The target is a fibronectin type-III domain-containing protein from Euteleosteomorpha.

Target sequence: MDPPKEMTVSYATEDSVTISWLRPFAPFDYYKMSCQSARGPVDSVVIDNNVTNYTLSSLHSATEYEINLNAVRGSQESKSITTSVFTGLTSDPLLSFLTPYDPVLPQL

Starting nanobody, numbered sequentially along the chain: EVQLVESGGGVVQPGGSLRLSCVASRIIFSRSIMAWYRQTPGNQRDWLATISQSGQTYYADSVKGRFTVSRDNAKNTVYLQMNSLRPEDTALYYCRDDNYYYWGQGTLVTVSS

Predicted complex (target, then binder):
């Protein structure tokens, strides 16, 4: 079974992160999302198979988390896809592209 | 490290009931996903049931309607209530956490007349 695709951080606050992704092609029952800081415990959540975004809450501020996401069907689990996120940074697409005065100009 | 300890296994007649318990330590249990598996000699471990952090439950077709998974976050415990037991339910029963993928040592259930 194929994993979820194109996982991105769409928004982050001091204590939460919002993750977006694309649905896998194969049938599955639910997503499993896990997060962990460098020396922290692994937290896991079950996410409904009919959504493609989720907000992790009650995170420690100014902390880097590793986020894993996979699809589950009974005893079968897809491979995980992984991203890193830092709480306390904005993930607003507009703010993420800002330079002091030229957020939309490409670097040569 | 995560530790999982199953209990409640034993010998029961067909049609009987047992309640298995699994006590977890060294995890944030309220944010964990827990599952039950069973194994017969020479076979892979078969998935039976999963309970999410919020208490949503999922069952294998072979046990749906007969087995019920539940959790008590105050006691760091997941349960498997097994009703209408059949001889083919004889197995070693394991709990597993889906955060770290740790296994307990298992508890034996024997269903025989």
């Amino acid at each position: 079974m194929d994993p979820p695709k194109e996982m991105t951080v769409s928004y982050a606050t001091e204590d939460s992160v919002t993750i977006s992704w694309l649905r896998p092609f194969a049938p599955f029952d639910y997503y499993k999302m896990s997060c962990q800081s460098a020396r922290g415990p692994v937290d896991s959540v079950v996410i409904d198979n009919n959504v493609t975004n989720y907000t992790l809450s009650s995170l420690h501020s100014a902390t880097e988390y590793e986020i894993n996401l996979n699809a589950v069907r009974g005893s079968q689990e897809s491979k995980s896809i992984t991203t890193s996120v830092f709480t306390g940074l904005t993930s607003d697409p507009l703010l993420s592209f800002l330079t002091p005065y030229d957020p939309v100009l490409p670097q040569l | 490290e995560v530790q999982l300890v199953e209990s409640g296994g034993g010998v029961v007649q067909p049609g009987g009931s047992l309640r298995l318990s699994c006590v977890a330590s060294r995890i944030i249990f309220s944010r964990s996903i827990m599952a039950w598996y069973r194994q017969t000699p020479g076979n892979q471990r078969d998935w039976l049931a999963t309970i999410s952090q919020s208490g949503q439950t999922y069952y294998a077709d072979s046990v749906k309607g007969r087995f019920t998974v539940s959790r008590d976050n105050a006691k760091n415990t997941v349960y498997l209530q097994m009703n209408s037991l059949r001889p083919e339910d004889t197995a070693l029963y394991y709990c597993r956490d889906d955060n770290y993928y740790y296994w307990g040592q298992g508890t034996l259930v024997t269903v025989s007349s």

All structures and effects on binding described here were computed from predicted complexes, and none was measured.

## Candidate 1

Thr50Trp in CDR2, with Asn99Tyr in CDR3, seemed to hurt predicted binding badly. Thr50 had only grazed the target's Tyr30, whereas Asn99 lay against the target's Val42 and hydrogen-bonded to its backbone and to Ser44. The variant had no reliable pose. Either large ring could have crowded the interface.

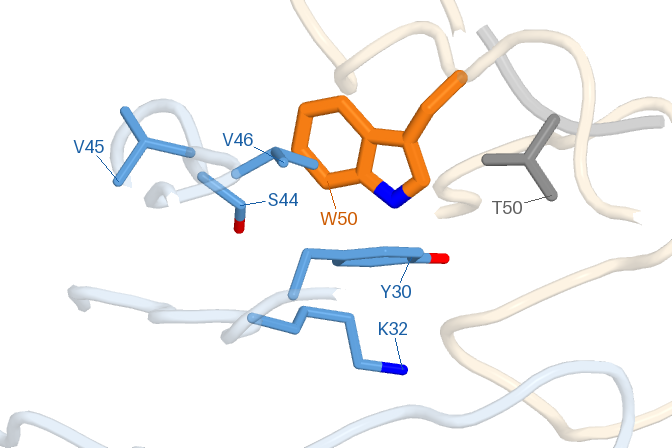
Thr50Trp near Tyr30, Lys32 and Val46, with the old side chain gray, the new one orange and target residues blue. The close-ups each come from a single predicted structure, whose polar contacts are dashed; the description keeps to bonds found in a majority of the models.

## Candidate 2

Against the parent sequence, the CDR3 variant with Arg96Lys and Asp98Gln lost heavily on predicted affinity. Arg96 had formed a salt bridge with the target's Glu77. Asp98 sat near that same acid and hydrogen-bonded through its backbone to the target's Lys32. Keeping the positive charge while removing an apparent repulsion looked harmless, yet no convincing complex emerged.

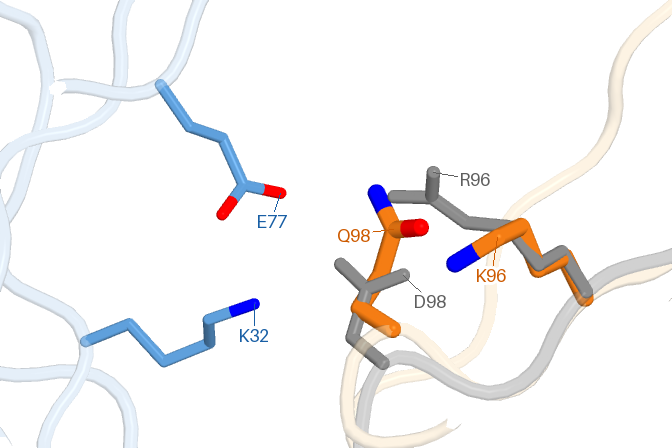
Arg96Lys and Asp98Gln, overlaid on the parent pose, with target Lys32 and Glu77.

## Candidate 3

The variant carrying Ile33Val in CDR1 and Tyr100His in CDR3 lost much of its modelled affinity. Ile33 had nestled among the target's Lys32, Ser44, Val45 and Val46, while Tyr100 covered its Pro41 and Val42. Both replacements were smaller, so thinner packing may explain why the binder could not be placed with confidence.

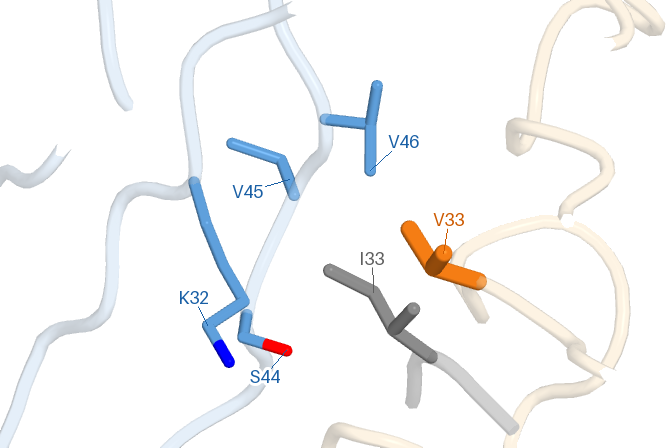
Ile33Val beside target Lys32, Ser44, Val45 and Val46.

## Candidate 4

Gln53Phe in CDR2 appeared very damaging to predicted binding. The glutamine had rested on the target's Val45 and hydrogen-bonded to the backbone of Val46. Phenylalanine cannot make that bond, but without a trustworthy pose the cause of the drop remained open.

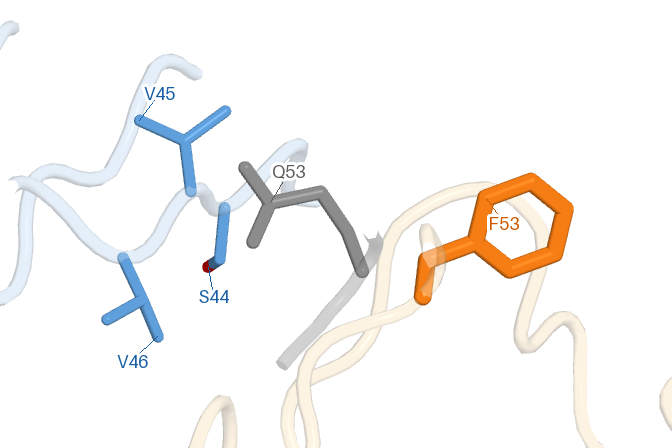
Gln53Phe beside target Ser44, Val45 and Val46.

## Candidate 5

Arg31Ser in CDR1, together with Tyr100Met, fell behind the parent sequence on computed affinity. Arg31 had made a salt bridge with the target's Asp43 and a backbone-to-backbone hydrogen bond with Ser44; serine scarcely reached either. Met100 found no lasting contact, and the binder's Asn99 lost both hydrogen bonds. New packing by the binder's Tyr37 and Thr50, on target Ser75 and Tyr30 respectively, apparently did not compensate.

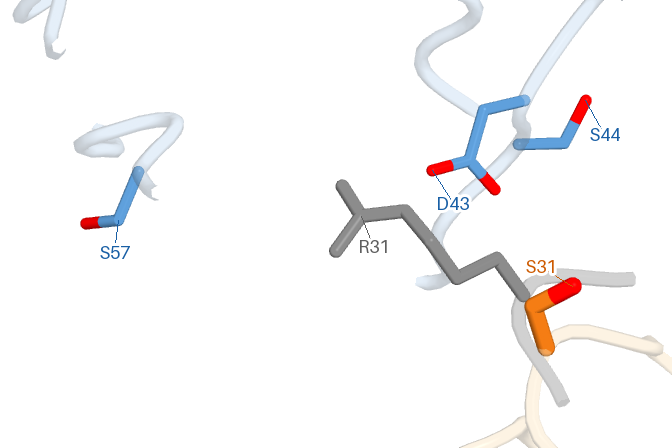
Arg31Ser with target Asp43, Ser44 and Ser57.

## Candidate 6

With Asp98Asn and Asn99Tyr, the binder's predicted affinity dropped steeply, and its pose was uncertain. The changes removed a charge near the target's Lys32 and Glu77, along with the small amide that bonded to its Val42 and Ser44. Tyr99 had now featured in two large losses, though never alone.

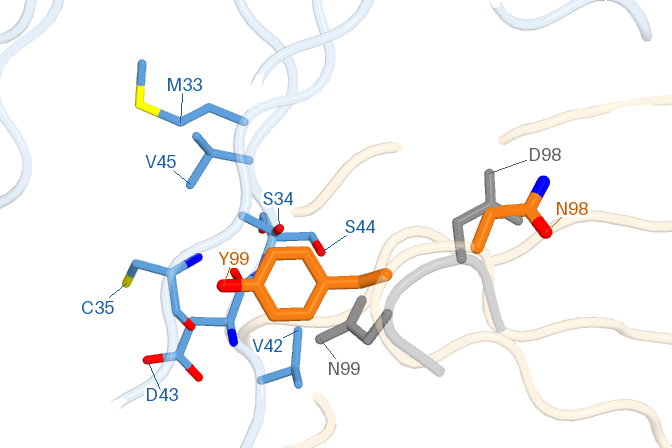
Asp98Asn and Asn99Tyr, overlaid on the parent pose, with target residues including Val42, Asp43 and Ser44.

## Candidate 7

Asn99Asp with Tyr100Leu seemed to weaken modelled binding. Asp99 touched the target's Ser44 but kept neither hydrogen bond, and Leu100 had no stable hold where tyrosine had met Pro41 and Val42. Unlike an amide, a carboxylate cannot donate a hydrogen bond, which may have mattered here. The binder's Gln53 also lost its bond to the target's Val46.

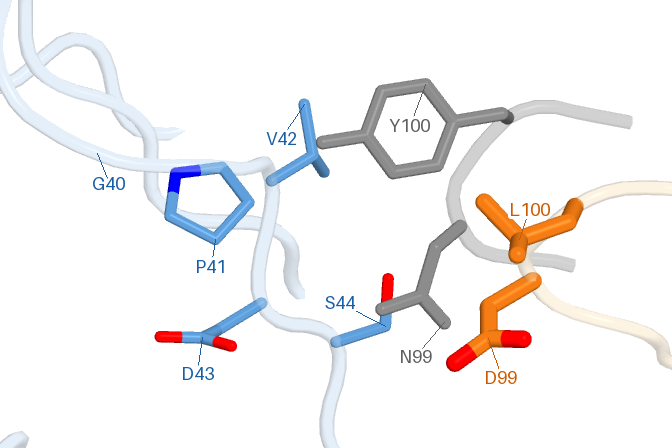
Asn99Asp and Tyr100Leu along the target stretch from Gly40 to Ser44.

## Candidate 8

Ser52Gly in CDR2 beat the parent sequence on predicted affinity. Serine had packed against the target's Val46; glycine hardly touched it, but the binder's Gln56 now settled on that valine. Removing the side chain perhaps gave the loop room or flexibility to fit better. This variant became the parent sequence.

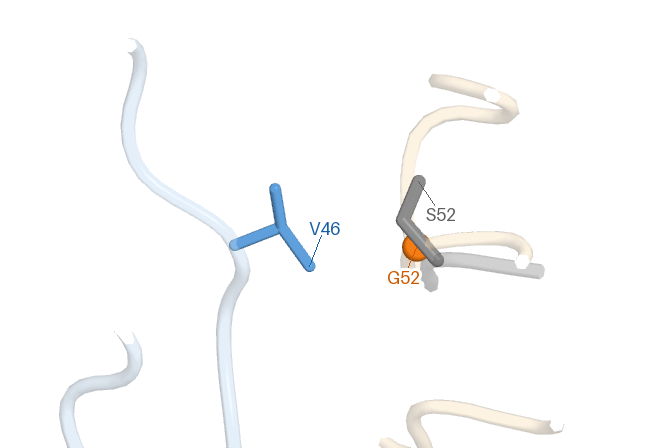
Ser52Gly next to target Val46.

## Candidate 9

The CDR1 variant with Ile28Thr and Ser32Thr gained modelled affinity. Ile28 had leaned on the target's Pro41, whereas Thr28 only brushed Pro41 and Asp43. Binder position 32 skimmed the target's Ser44 both before and after. These contacts did not explain the gain. Both changes were carried forward.

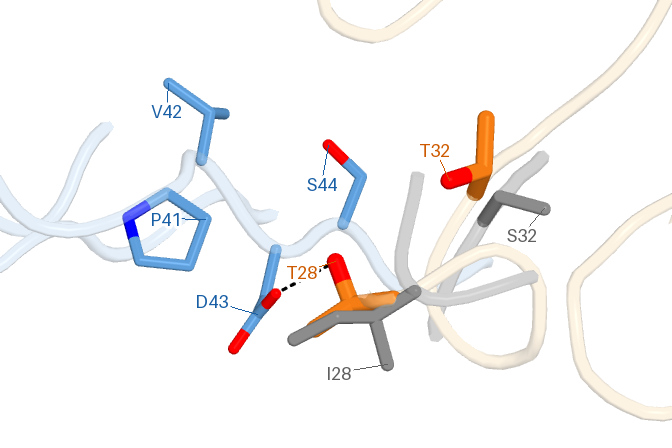
Ile28Thr and Ser32Thr with target Pro41, Val42, Asp43 and Ser44.

## Candidate 10

Asp98Arg looked severely harmful to computed binding and left no credible pose. A positive charge might have been expected to suit the target's Glu77, but it also came near the target's Lys32. Together with the earlier neutral replacements, this suggested that aspartate's compact shape and charge suited the site despite the neighbouring acid.

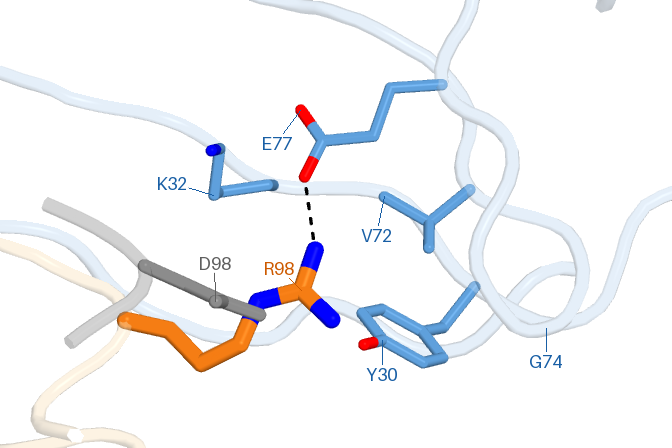
Asp98Arg with target residues including Tyr30, Lys32 and Glu77.

## Candidate 11

Compared with the parent sequence, Thr50Glu with Asp98Glu was far weaker in predicted affinity. One change put a charge where threonine had lightly touched the target's Tyr30; the other lengthened the acid near its Lys32 and Glu77. No dependable pose resulted. Keeping the negative charge at 98 was not enough in this pairing, although Glu50 could have been responsible.

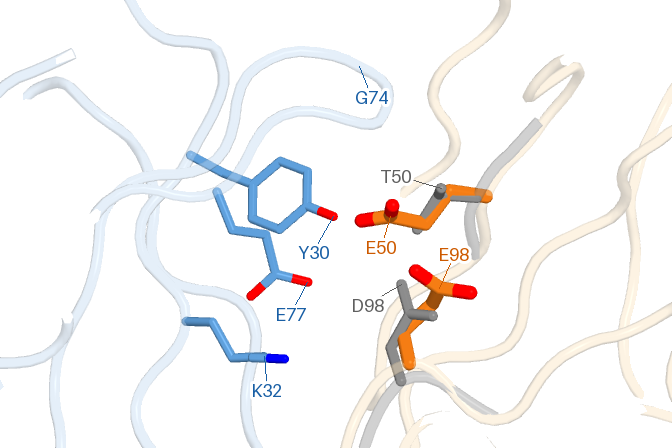
Thr50Glu and Asp98Glu, overlaid on the parent pose, with target Tyr30, Lys32, Gly74 and Glu77.

## Candidate 12

The Tyr100Ser variant lost predicted affinity. Tyrosine had packed against the target's Val42 and hydrogen-bonded to its backbone, while serine made only glancing contact. As histidine, methionine and leucine had also appeared in weaker variants, the site probably favoured tyrosine's combination of reach, broad ring and hydroxyl.

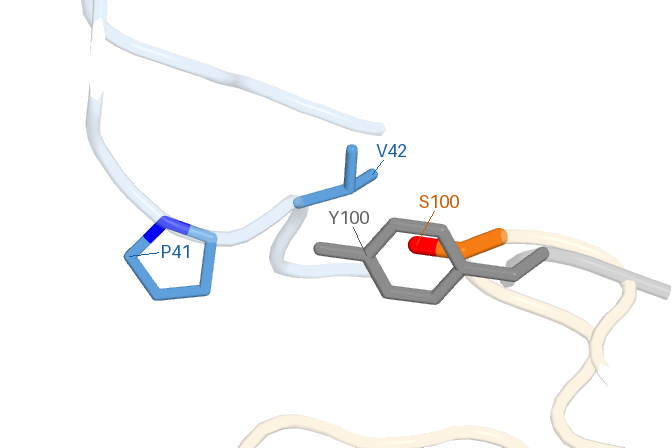
Tyr100Ser beside target Pro41 and Val42.

## Candidate 13

Tyr101Phe in CDR3 seemed to cost a great deal of modelled binding. Tyr101 had hydrogen-bonded to the target's Lys32 and Glu77 and packed against the latter. Lacking only the hydroxyl, phenylalanine held no consistent contact. The binder's Arg96 lost its salt bridge, and Asp98 exchanged its backbone bond to Lys32 for a salt bridge with it. The hydroxyl thus appeared to organise this whole charged cluster.

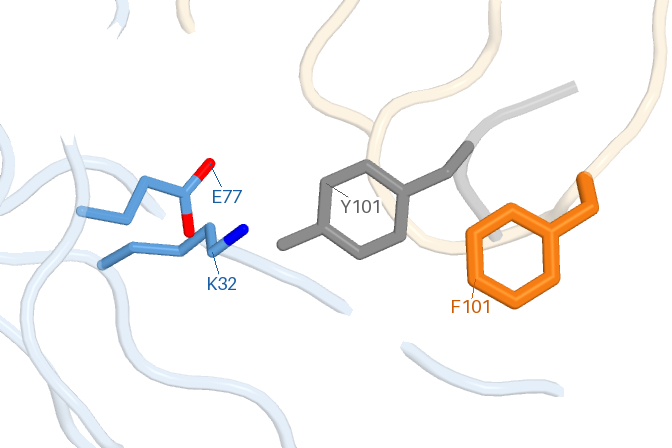
Tyr101Phe with target Lys32 and Glu77.

## Candidate 14

Gln53Phe with Tyr58Phe, both in CDR2, won against the parent sequence on computed affinity. Phe58 kept the tyrosine's packing on the target's Asp29, Tyr30 and Val46, so the ring seemed sufficient there. Phe53 gave up the glutamine's contacts without forming steady new ones. Elsewhere, the binder's Ser30 met the target's Pro41 and Arg31 gained a backbone hydrogen bond to Asp43, while Arg96 lost its salt bridge to Glu77.

Gln53Phe alone had fared very poorly in the starting sequence, so its effect apparently depended on Phe58, the intervening changes, or both. The pair was carried forward.

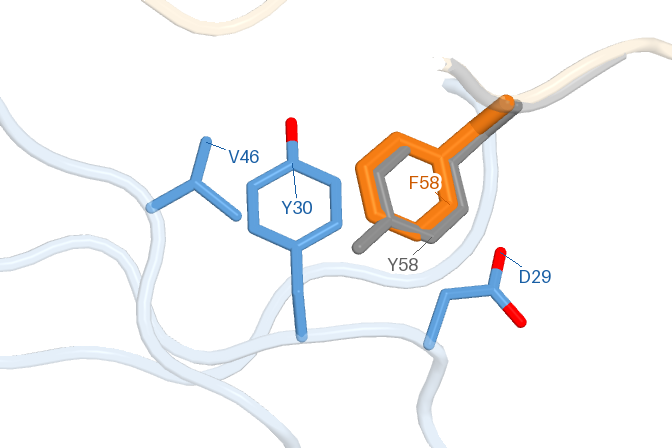
Tyr58Phe against target Asp29, Tyr30 and Val46.

## Candidate 15

The binder with Arg96Leu and Tyr101Phe suffered a large loss of predicted affinity and had no well-defined pose. Arg96 by now made only marginal contact with the target's Glu77, but Tyr101 still bonded to both Glu77 and Lys32. Given candidate 13, the missing hydroxyl could account for the result by itself.

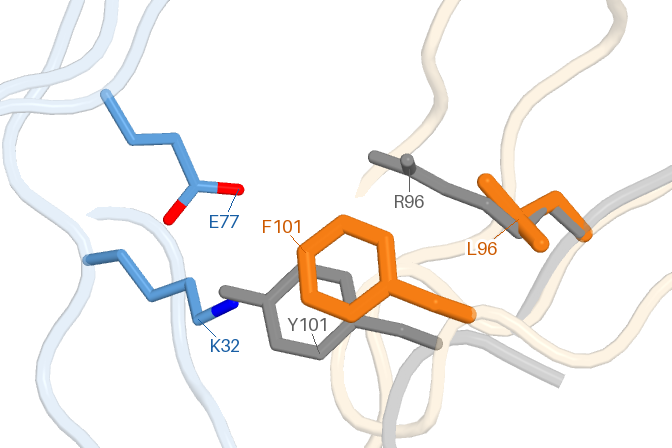
Arg96Leu and Tyr101Phe, overlaid on the parent pose, with target Lys32 and Glu77.

## Candidate 16

Gly52Pro with Asp98Tyr appeared to impair predicted binding sharply. Proline would stiffen the loop where glycine just reached the target's Val46, and tyrosine would put a bulky ring near its Lys32 and Glu77. No reliable complex was obtained, and either change could have been the cause.

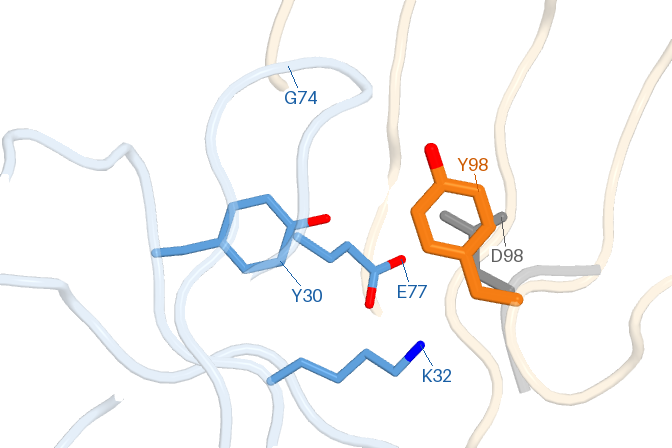
Asp98Tyr, overlaid on the parent pose, with target Tyr30, Lys32, Gly74 and Glu77.

## Candidate 17

The CDR1 variant with Ser30Gln and Ile33Gly trailed the parent sequence by a wide margin in modelled affinity. Ser30 had rested on the target's Pro41, and Ile33 on its Lys32 and the strand from Ser44 to Val46. The pose was uncertain, but stripping away the isoleucine's hydrophobic packing seemed the likelier cause.

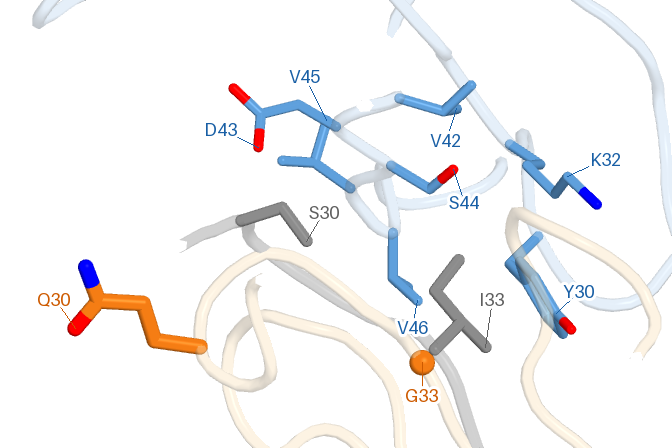
Ser30Gln and Ile33Gly, overlaid on the parent pose, with target residues including Lys32, Ser44, Val45 and Val46.

## What the target wants from a binder

The best design was candidate 14, carrying Ile28Thr, Ser32Thr, Ser52Gly, Gln53Phe and Tyr58Phe. Its interface was confidently modelled, and its predicted binding was far better than that of the starting nanobody.

Final sequence: EVQLVESGGGVVQPGGSLRLSCVASRITFSRTIMAWYRQTPGNQRDWLATIGFSGQTFYADSVKGRFTVSRDNAKNTVYLQMNSLRPEDTALYYCRDDNYYYWGQGTLVTVSS

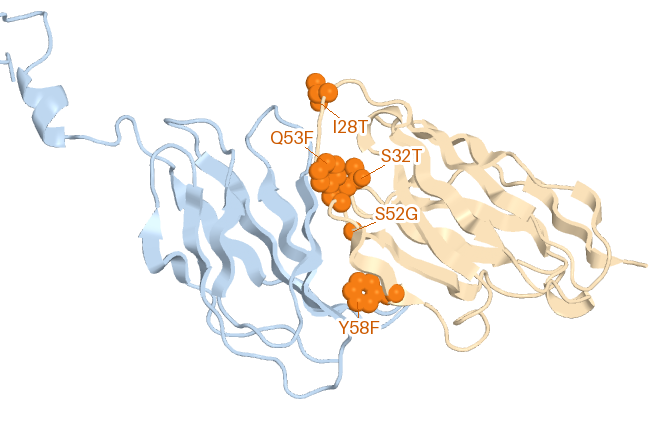
The final complex, with the target pale blue, the binder pale orange and the side chains that differ from the start as orange spheres.

The predictions favoured a binder that gripped the target's Pro41 to Val46 stretch and its Lys32 and Glu77 pair. Along that stretch, they kept the binder's Arg31 for its salt bridge to Asp43, hydrophobic Ile33 against the strand, the small amide of Asn99 at Val42 and Ser44, and Tyr100 on Val42. At the charged pair, they favoured the hydroxyl of Tyr101 and the short acid of Asp98. Support was most direct for positions 98, 100 and 101, each of which was changed alone.

Gains came around this core. Glycine was favoured at binder position 52, with Gln56 and an aromatic ring at 58 covering the target's Val46, while the unchanged Trp47 lay on its Gly74 and Ser75. The threonines at 28 and 32 were supported only as a pair, and Phe53 only in context.

The predictions argued against removing the Tyr101 hydroxyl or replacing Asp98 or Tyr100. On evidence from paired changes only, they also discouraged shrinking Arg31 or Ile33, replacing Asn99, or putting bulk or charge at position 50.